# Side-chain swaps in a minibinder against a Rhizobium SRPBCC family protein

The target is an SRPBCC family protein from Rhizobium.

Target sequence: MNIQSSKGQDTMFQSFHQDQRHTIHLPGTPKRCFGFFTPEGERLWVDDWSPAYFHRTIAVSLEGTVFSTGHDGEMTIWVVADHDPDDHRIRYSRISPGVRAVLVDVHCRPEENGTAVEIRYRSTGLSPTGNAVIEAMSGPAFPAMIEAWKHRILPLL

Starting minibinder: MSEKAERLEKVLADAREARAVLQEALETGDLELLEEKAGPHVNLMASAFDFSDVEDDPNDPNFPSIEQLIEALDEFIEIIEEALEKEQ

This is the structural model for those sequences.
């Protein structure tokens, strides 16, 4: 019996994992820039962004908010996993069932004459389709996507 | 009207509705009315607060006040109105 050669049809799904970050530079204060990365702030610049809330927070903290979107044809469930408005940070857990799970971090920091906005995606593929989505964002594609966000936000500043 | 302008008009309408709920609560002093009507708007209010210059006051047990939330919404509305002017 050849154990190594007999495994041809028993291949387990291998999930892709990526940790990507990119910084864009925006005019204005960290607070003004940060607001664009909140669920209702994204309505100002993200096409087809229409949060459908399952749970809303009561105070000015967004932490614990749960909503869904269908933008870009990707059905996605979002949890605001962390919200620190004084430090201009927000973290989302975004889950596209059967596709991918992503931790999204946004952190706005002051710099000379503007704000540095670092975006971090920690992505996990949940299927071969999800692995392909993550792989398509590899290398220069991720910075290009985040730079496209800058072009959408700039007219609003 | 462009798709961008339509999107901004919809957010503007929602922000103005939130402001109107807060203004009514302020004028009447009816906190039960506020609890009844504010729920659909709380995420928009929180996002508006993140844009605003309204400073945190951790020593004030009434923070944020209705007046501070209205101030934050007015700043948010101004952003949208300015963006709509550029779409003309």
């Amino acid at each position: 019996m050849n154990i190594q050669s007999s495994k041809g049809q028993d291949t387990m799904f291998q999930s892709f994992h990526q940790d990507q970050r990119h910084t864009i530079h925006l005019p204005g204060t960290p607070k003004r820039c940060f607001g664009f990365f909140t669920p209702e702030g994204e309505r100002l610049w993200v096409d087809d962004w229409s949060p459908a809330y399952f749970h809303r927070t009561i105070a000015v903290s967004l932490e614990g908010t749960v909503f869904s979107t269908g933008h870009d044809g990707e059905m996605t469930i979002w949890v605001v996993a962390d919200h620190d408005p004084d430090d201009h940070r927000i973290r989302y857990s975004r889950i596209s069932p059967g596709v991918r799970a992503v931790l999204v971090d946004v952190h706005c920091r002051p710099e000379e004459n503007g704000t540095a906005v670092e975006i971090r995606y920690r992505s996990t593929g949940l299927s071969p389709t999800g692995n392909a989505v993550i792989e398509a964002m590899s290398g220069p594609a991720f910075p290009a996507m985040i730079e496209a966000w800058k072009h959408r936000i700039l007219p609003l500043l | 009207m462009s798709e961008k302008a339509e999107r901004l008009e919809k957010v503007l309408a929602d922000a103005r509705e939130a402001r109107a709920v807060l203004q009514e609560a302020l004028e009447t002093g009816d906190l039960e009315l506020l609890e009844e009507k504010a729920g659909p708007h709380v995420n928009l209010m929180a996002s508006a607060f993140d844009f605003s210059d309204v400073e945190d006051d951790p020593n004030d047990p009434n923070f944020p006040s209705i007046e501070q939330l209205i101030e934050a919404l007015d700043e948010f509305i101004e952003i949208i109105e300015e963006a709509l002017e550029k779409e003309q």

All structures and binding outcomes described here are computed predictions, not measurements.

## E3K

In summary, E3K is a predicted improvement, and it is carried forward. Neither Glu3 nor Lys3, in the binder's first helix, holds a steady contact with the target, so contacts do not explain the gain. Removing a negative charge in the vicinity of target Asp48 may help.

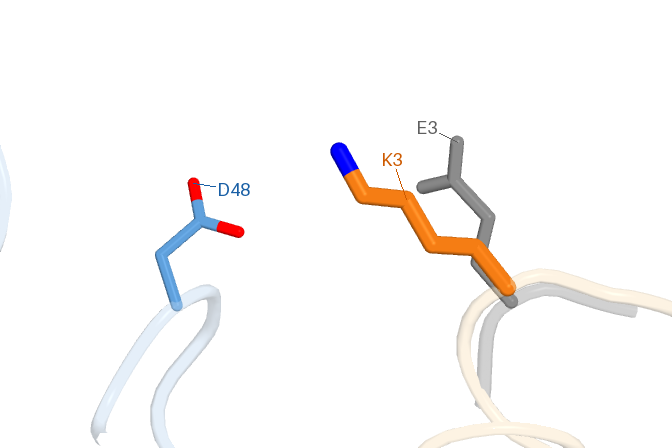
E3K with target Asp48, showing the old side chain in gray, the new one in orange and the target residue in blue. These views use one predicted model apiece and draw its polar contacts as dashes; the text counts only contacts that most of the models share.

## G39E and D53E

In a word, the prediction for G39E with D53E is better, and both swaps join Lys3. In the binder's second helix, Gly39 only grazes target Arg56, whereas Glu39 forms a salt bridge with it. In the following loop, Asp53 has no stable partner, while the longer Glu53 hydrogen-bonds to target Thr29. Either contact could contribute, and this variant cannot separate them.

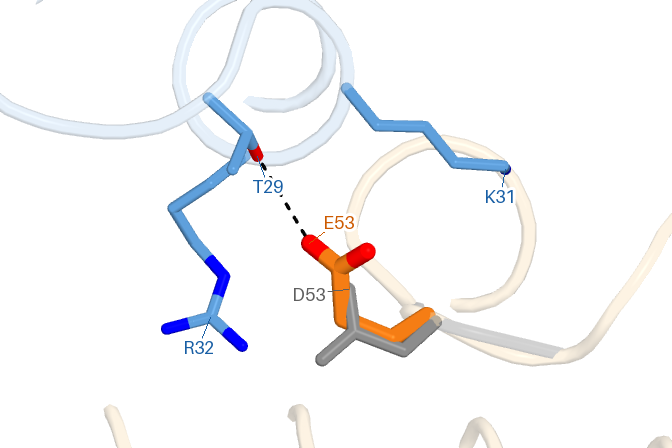
D53E with target Thr29, Lys31 and Arg32.

## E53I

With E53I, predicted affinity is diminished relative to the best design so far. Isoleucine has no polar side-chain atoms to keep the hydrogen bond to target Thr29, and it finds nothing to pack against instead. That uncompensated loss probably explains the result, and the binder keeps Glu53.

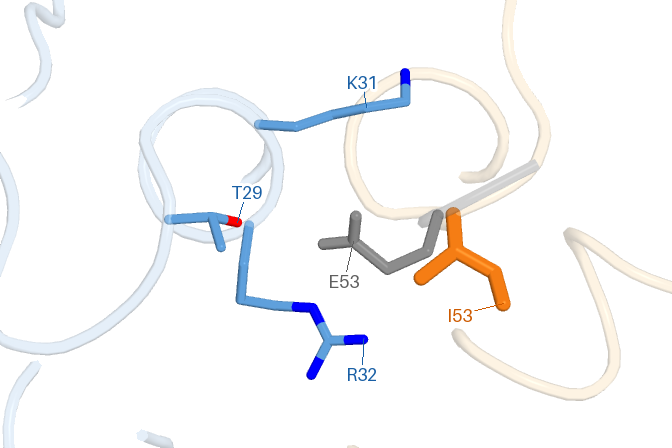
E53I with target Thr29, Lys31 and Arg32.

## E39D

Given E39D, modelled binding drops. The binder's salt bridge to target Arg56 dwindles to a glancing contact. Aspartate has the same charge as glutamate but is one methylene shorter, which suggests that the acid needs enough reach to be useful here. Glu39 stays.

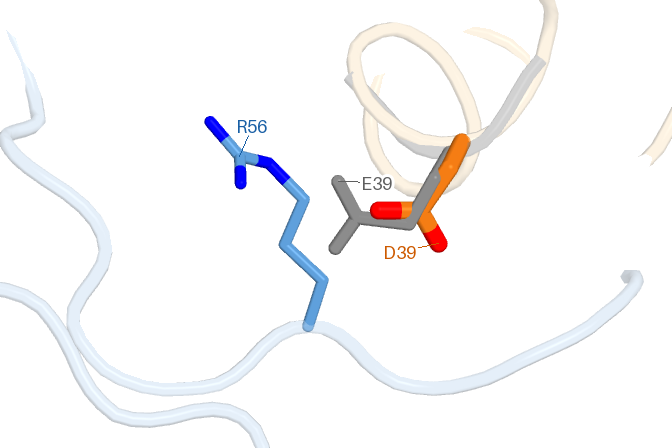
E39D with target Arg56.

## A83L

A83L amounts to a predicted setback and is dropped. Ala83, in the binder's third helix, just brushes target Leu156, and leucine packs against it. Some contacts appear elsewhere, but binder Glu75 loses its salt bridge to target Arg32, and binder Arg7 and Ser47 lose hydrogen bonds to the target backbone. The added bulk may disturb how the binder sits.

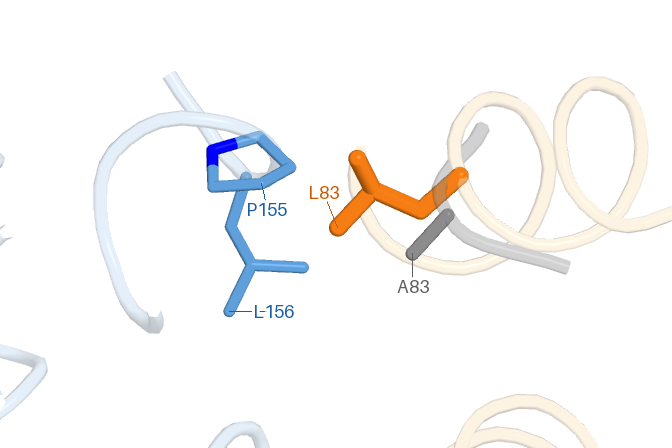
A83L with target Pro155 and Leu156.

## A83D

Put briefly, the prediction for A83D is far worse. Binder Asp83 also lies against target Leu156, placing a carboxylate beside a nonpolar side chain. The likely cost is stripping water from a charge that gains no partner. Both replacements add contact and fare worse, so the small, neutral Ala83 remains.

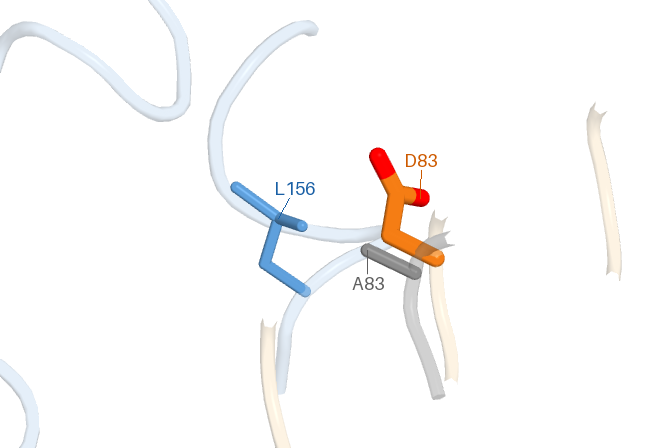
A83D with target Leu156.

## K10I and F51K

With K10I and F51K, computed affinity is greatly diminished against the best design so far, and neither is kept. Position 10, in the binder's first helix, skims target Arg43 with either side chain. In the second helix, Phe51 rests against target Arg32, Gly35, Phe36 and Gly41. Lys51 keeps only Gly35 and Phe36, adding a hydrogen bond to the Gly35 backbone.

Other contacts also disappear, including the salt bridge from binder Glu75 to target Arg32. A positive charge in a largely nonpolar site beside an arginine is a plausible cause, although K10I may share the blame.

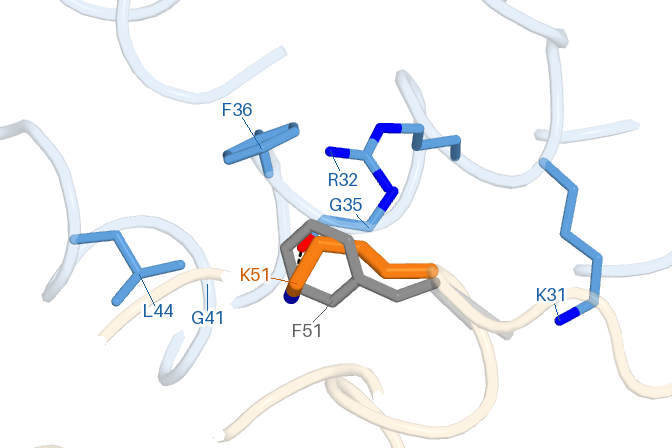
F51K with target Lys31, Arg32, Gly35, Phe36, Gly41 and Leu44.

## F76L

Predicted binding stays about level with F76L. Phe76, in the binder's third helix, packs against target Leu44, which the smaller leucine scarcely reaches. Binder Ser47 also loses its hydrogen bond to the backbone of target Glu40, but binder Arg7 gains contacts with target Leu44 and Trp45. These changes may offset each other, and Phe76 is retained.

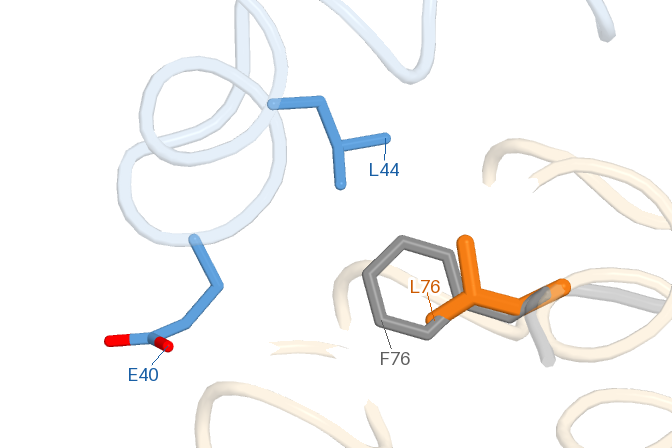
F76L with target Glu40 and Leu44.

## K3F

K3F comes out as a neutral change in the prediction, so the binder keeps Lys3. Neither side chain engages the target steadily. Since an uncharged aromatic does about as well as lysine, the earlier gain probably owes more to removing glutamate than to adding a positive charge.

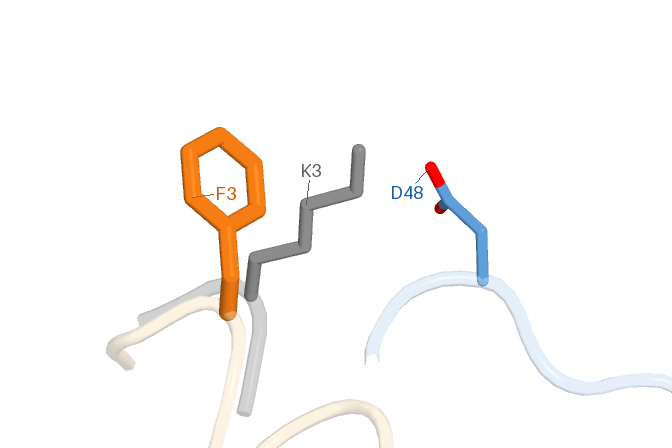
K3F with target Asp48.

## F49W

The word for the predicted effect of F49W is neutral, and the swap is not adopted. At this position in the binder's second helix, both residues lean on target Val60 and hydrogen-bond to target Lys31 through their own backbone. Binder Glu53 adds some packing against target Thr29. The larger ring appears to do the same job as the smaller one.

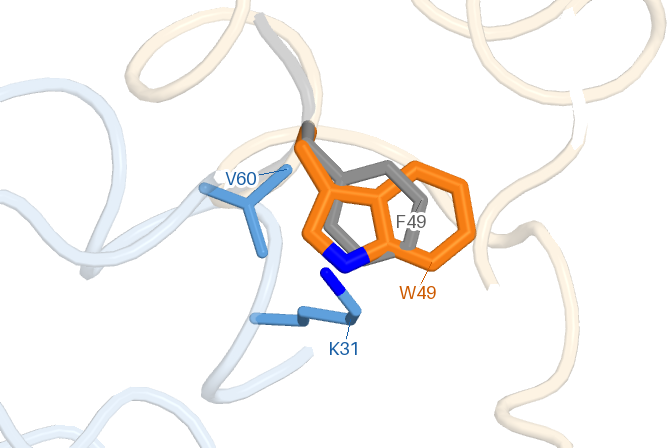
F49W with target Lys31 and Val60.

## K4I and L44H

K4I with L44H leaves predicted affinity far below that of the best design so far, and both are discarded. In the binder's first helix, Ile4 loses the faint contact Lys4 has with target Leu44. In the second helix, the binder's own Leu44 sits against target Glu40. His44 instead contacts target Tyr53, Arg56, Thr57 and Leu62 and hydrogen-bonds to Thr65.

The binder shifts on the target, and its Val42 and Asn43 lose their packing against target Arg56 and Tyr53, respectively. Histidine may be competing for a surface its neighbours already use, but its effect is not isolated from that of K4I.

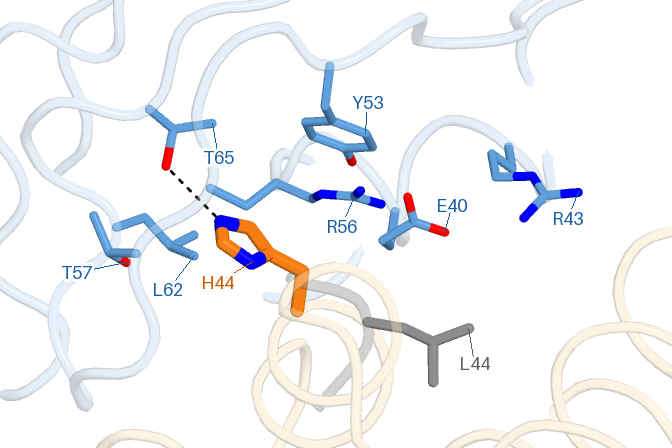
L44H with target Glu40, Arg43, Tyr53, Arg56, Thr57, Leu62 and Thr65.

## P40M

With P40M, binding is predicted to drop. Pro40, in the binder's second helix, makes only marginal contact with target Arg56, whereas the Met40 backbone hydrogen-bonds to it. That added contact does not account for the decline. Proline's rigid ring may help set the local backbone shape, and Pro40 stays.

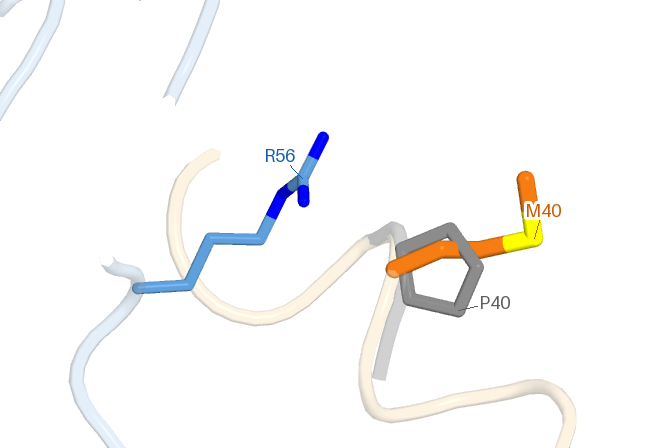
P40M with target Arg56.

## I79F

Overall, I79F is a predicted setback and is left out. Ile79, in the binder's third helix, rests on target Arg32, while phenylalanine meets target Phe36, Leu44 and Leu156 instead. Binder Phe51 loses contact with target Gly41, and binder Lys86 loses its hydrogen bond to the backbone of target Pro155. The ring suits that nonpolar patch chemically, but may crowd the residues already there.

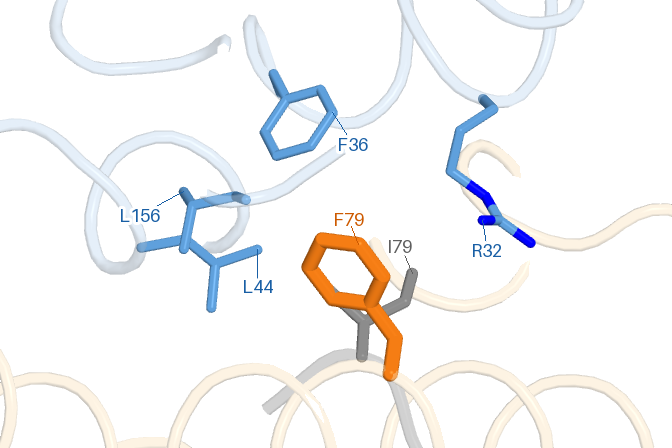
I79F with target Arg32, Phe36, Leu44 and Leu156.

## L44Y

In short, L44Y is predicted to be far worse, and the binder keeps Leu44. Tyrosine preserves the packing against target Glu40 and adds a hydrogen bond to target Arg43. However, binder Val42 lets go of target Arg56, and binder Asn43 loses target Leu62 and Thr65. The same neighbours suffer in the histidine variant, suggesting that a ring here unsettles this stretch of the second helix.

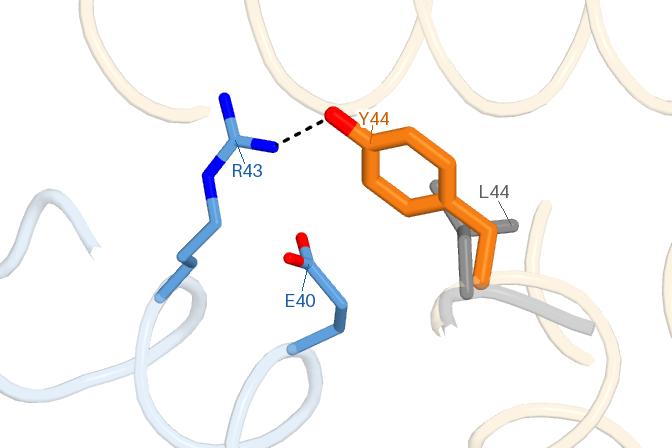
L44Y with target Glu40 and Arg43.

## F51M

With F51M, predicted affinity improves over the best design so far, and the swap is carried forward. Binder Met51 keeps the packing against target Arg32, Gly35 and Phe36, trades target Gly41 for Leu44, and hydrogen-bonds to Arg32 through its own backbone. Binder Glu53 gains a salt bridge to that arginine, though binder Phe49 leaves target Val60. A flexible nonpolar chain may fit this site more closely than a rigid ring.

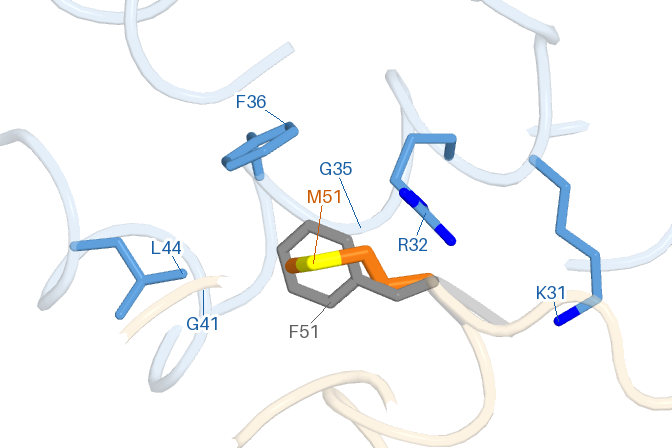
F51M with target Lys31, Arg32, Gly35, Phe36, Gly41 and Leu44.

## M51Q

Given M51Q, computed binding falls, so the binder retains Met51. Glutamine adds a hydrogen bond to the backbone of target Arg32 but no longer packs against target Leu44. Elsewhere, binder Glu53 gains a hydrogen bond to target Thr29, and binder Ser47 loses its bond to the backbone of target Glu40. Glutamine resembles methionine in size and flexibility, so nonpolar character is probably what this site rewards.

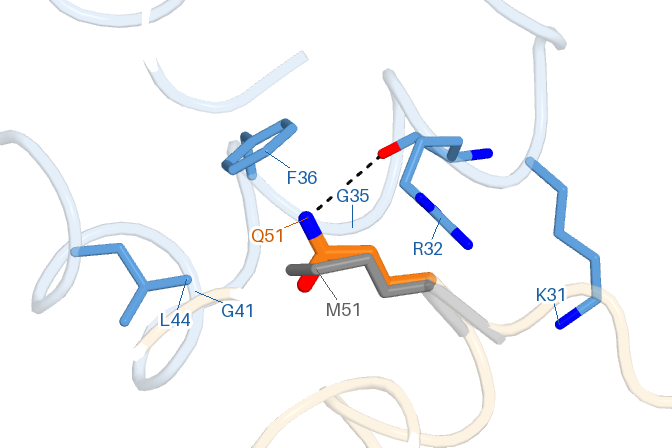
M51Q with target Lys31, Arg32, Gly35, Phe36, Gly41 and Leu44.

## The resulting design

The best design overall carries E3K, G39E, D53E and F51M. It is predicted to bind far better than the starting minibinder, and its interface is modelled with confidence.

Final sequence: MSKKAERLEKVLADAREARAVLQEALETGDLELLEEKAEPHVNLMASAFDMSEVEDDPNDPNFPSIEQLIEALDEFIEIIEEALEKEQ

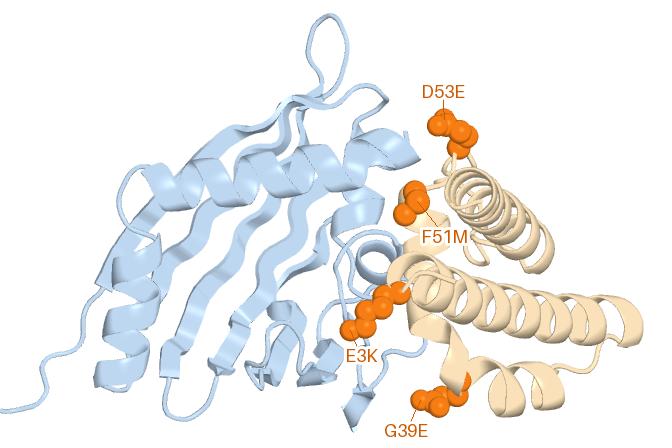
The whole final complex, with the target in pale blue, the binder in pale orange and the side chains changed by E3K, G39E, F51M and D53E as orange spheres.

## What this target wants from a binder

The predictions favor an interface built around the binder's second helix. Position 51 does best with a flexible nonpolar side chain against target Arg32, Gly35, Phe36 and Leu44. Binder positions 39 and 53 favor glutamate, which is long enough to pair with target Arg56 and Arg32, respectively. Leucine at binder position 44 appears to leave Val42 and Asn43 free to engage the target surface around Tyr53, Arg56 and Thr65.

Several other contacts appear in the model but are untested by swaps. Binder Ser47 and Asp50 hydrogen-bond to target Thr38 and His83, and binder Arg7 and Asp14 form salt bridges with target Asp47 and Arg43. Binder Leu8, Val11 and Ile80 give target Leu44 a nonpolar cover. The binder has some latitude at position 3 (lysine or phenylalanine), 49 (phenylalanine or tryptophan) and 76 (phenylalanine or leucine).

The predictions disfavor glutamate at binder position 3, a shorter acid at 39, methionine in place of Pro40, rings at 44 and 79, polar side chains at 51, isoleucine at 53, and added bulk or especially negative charge at 83. Several losing variants gain a contact at the swapped residue while giving up others, so the predictions favor side chains that fit without displacing their neighbours.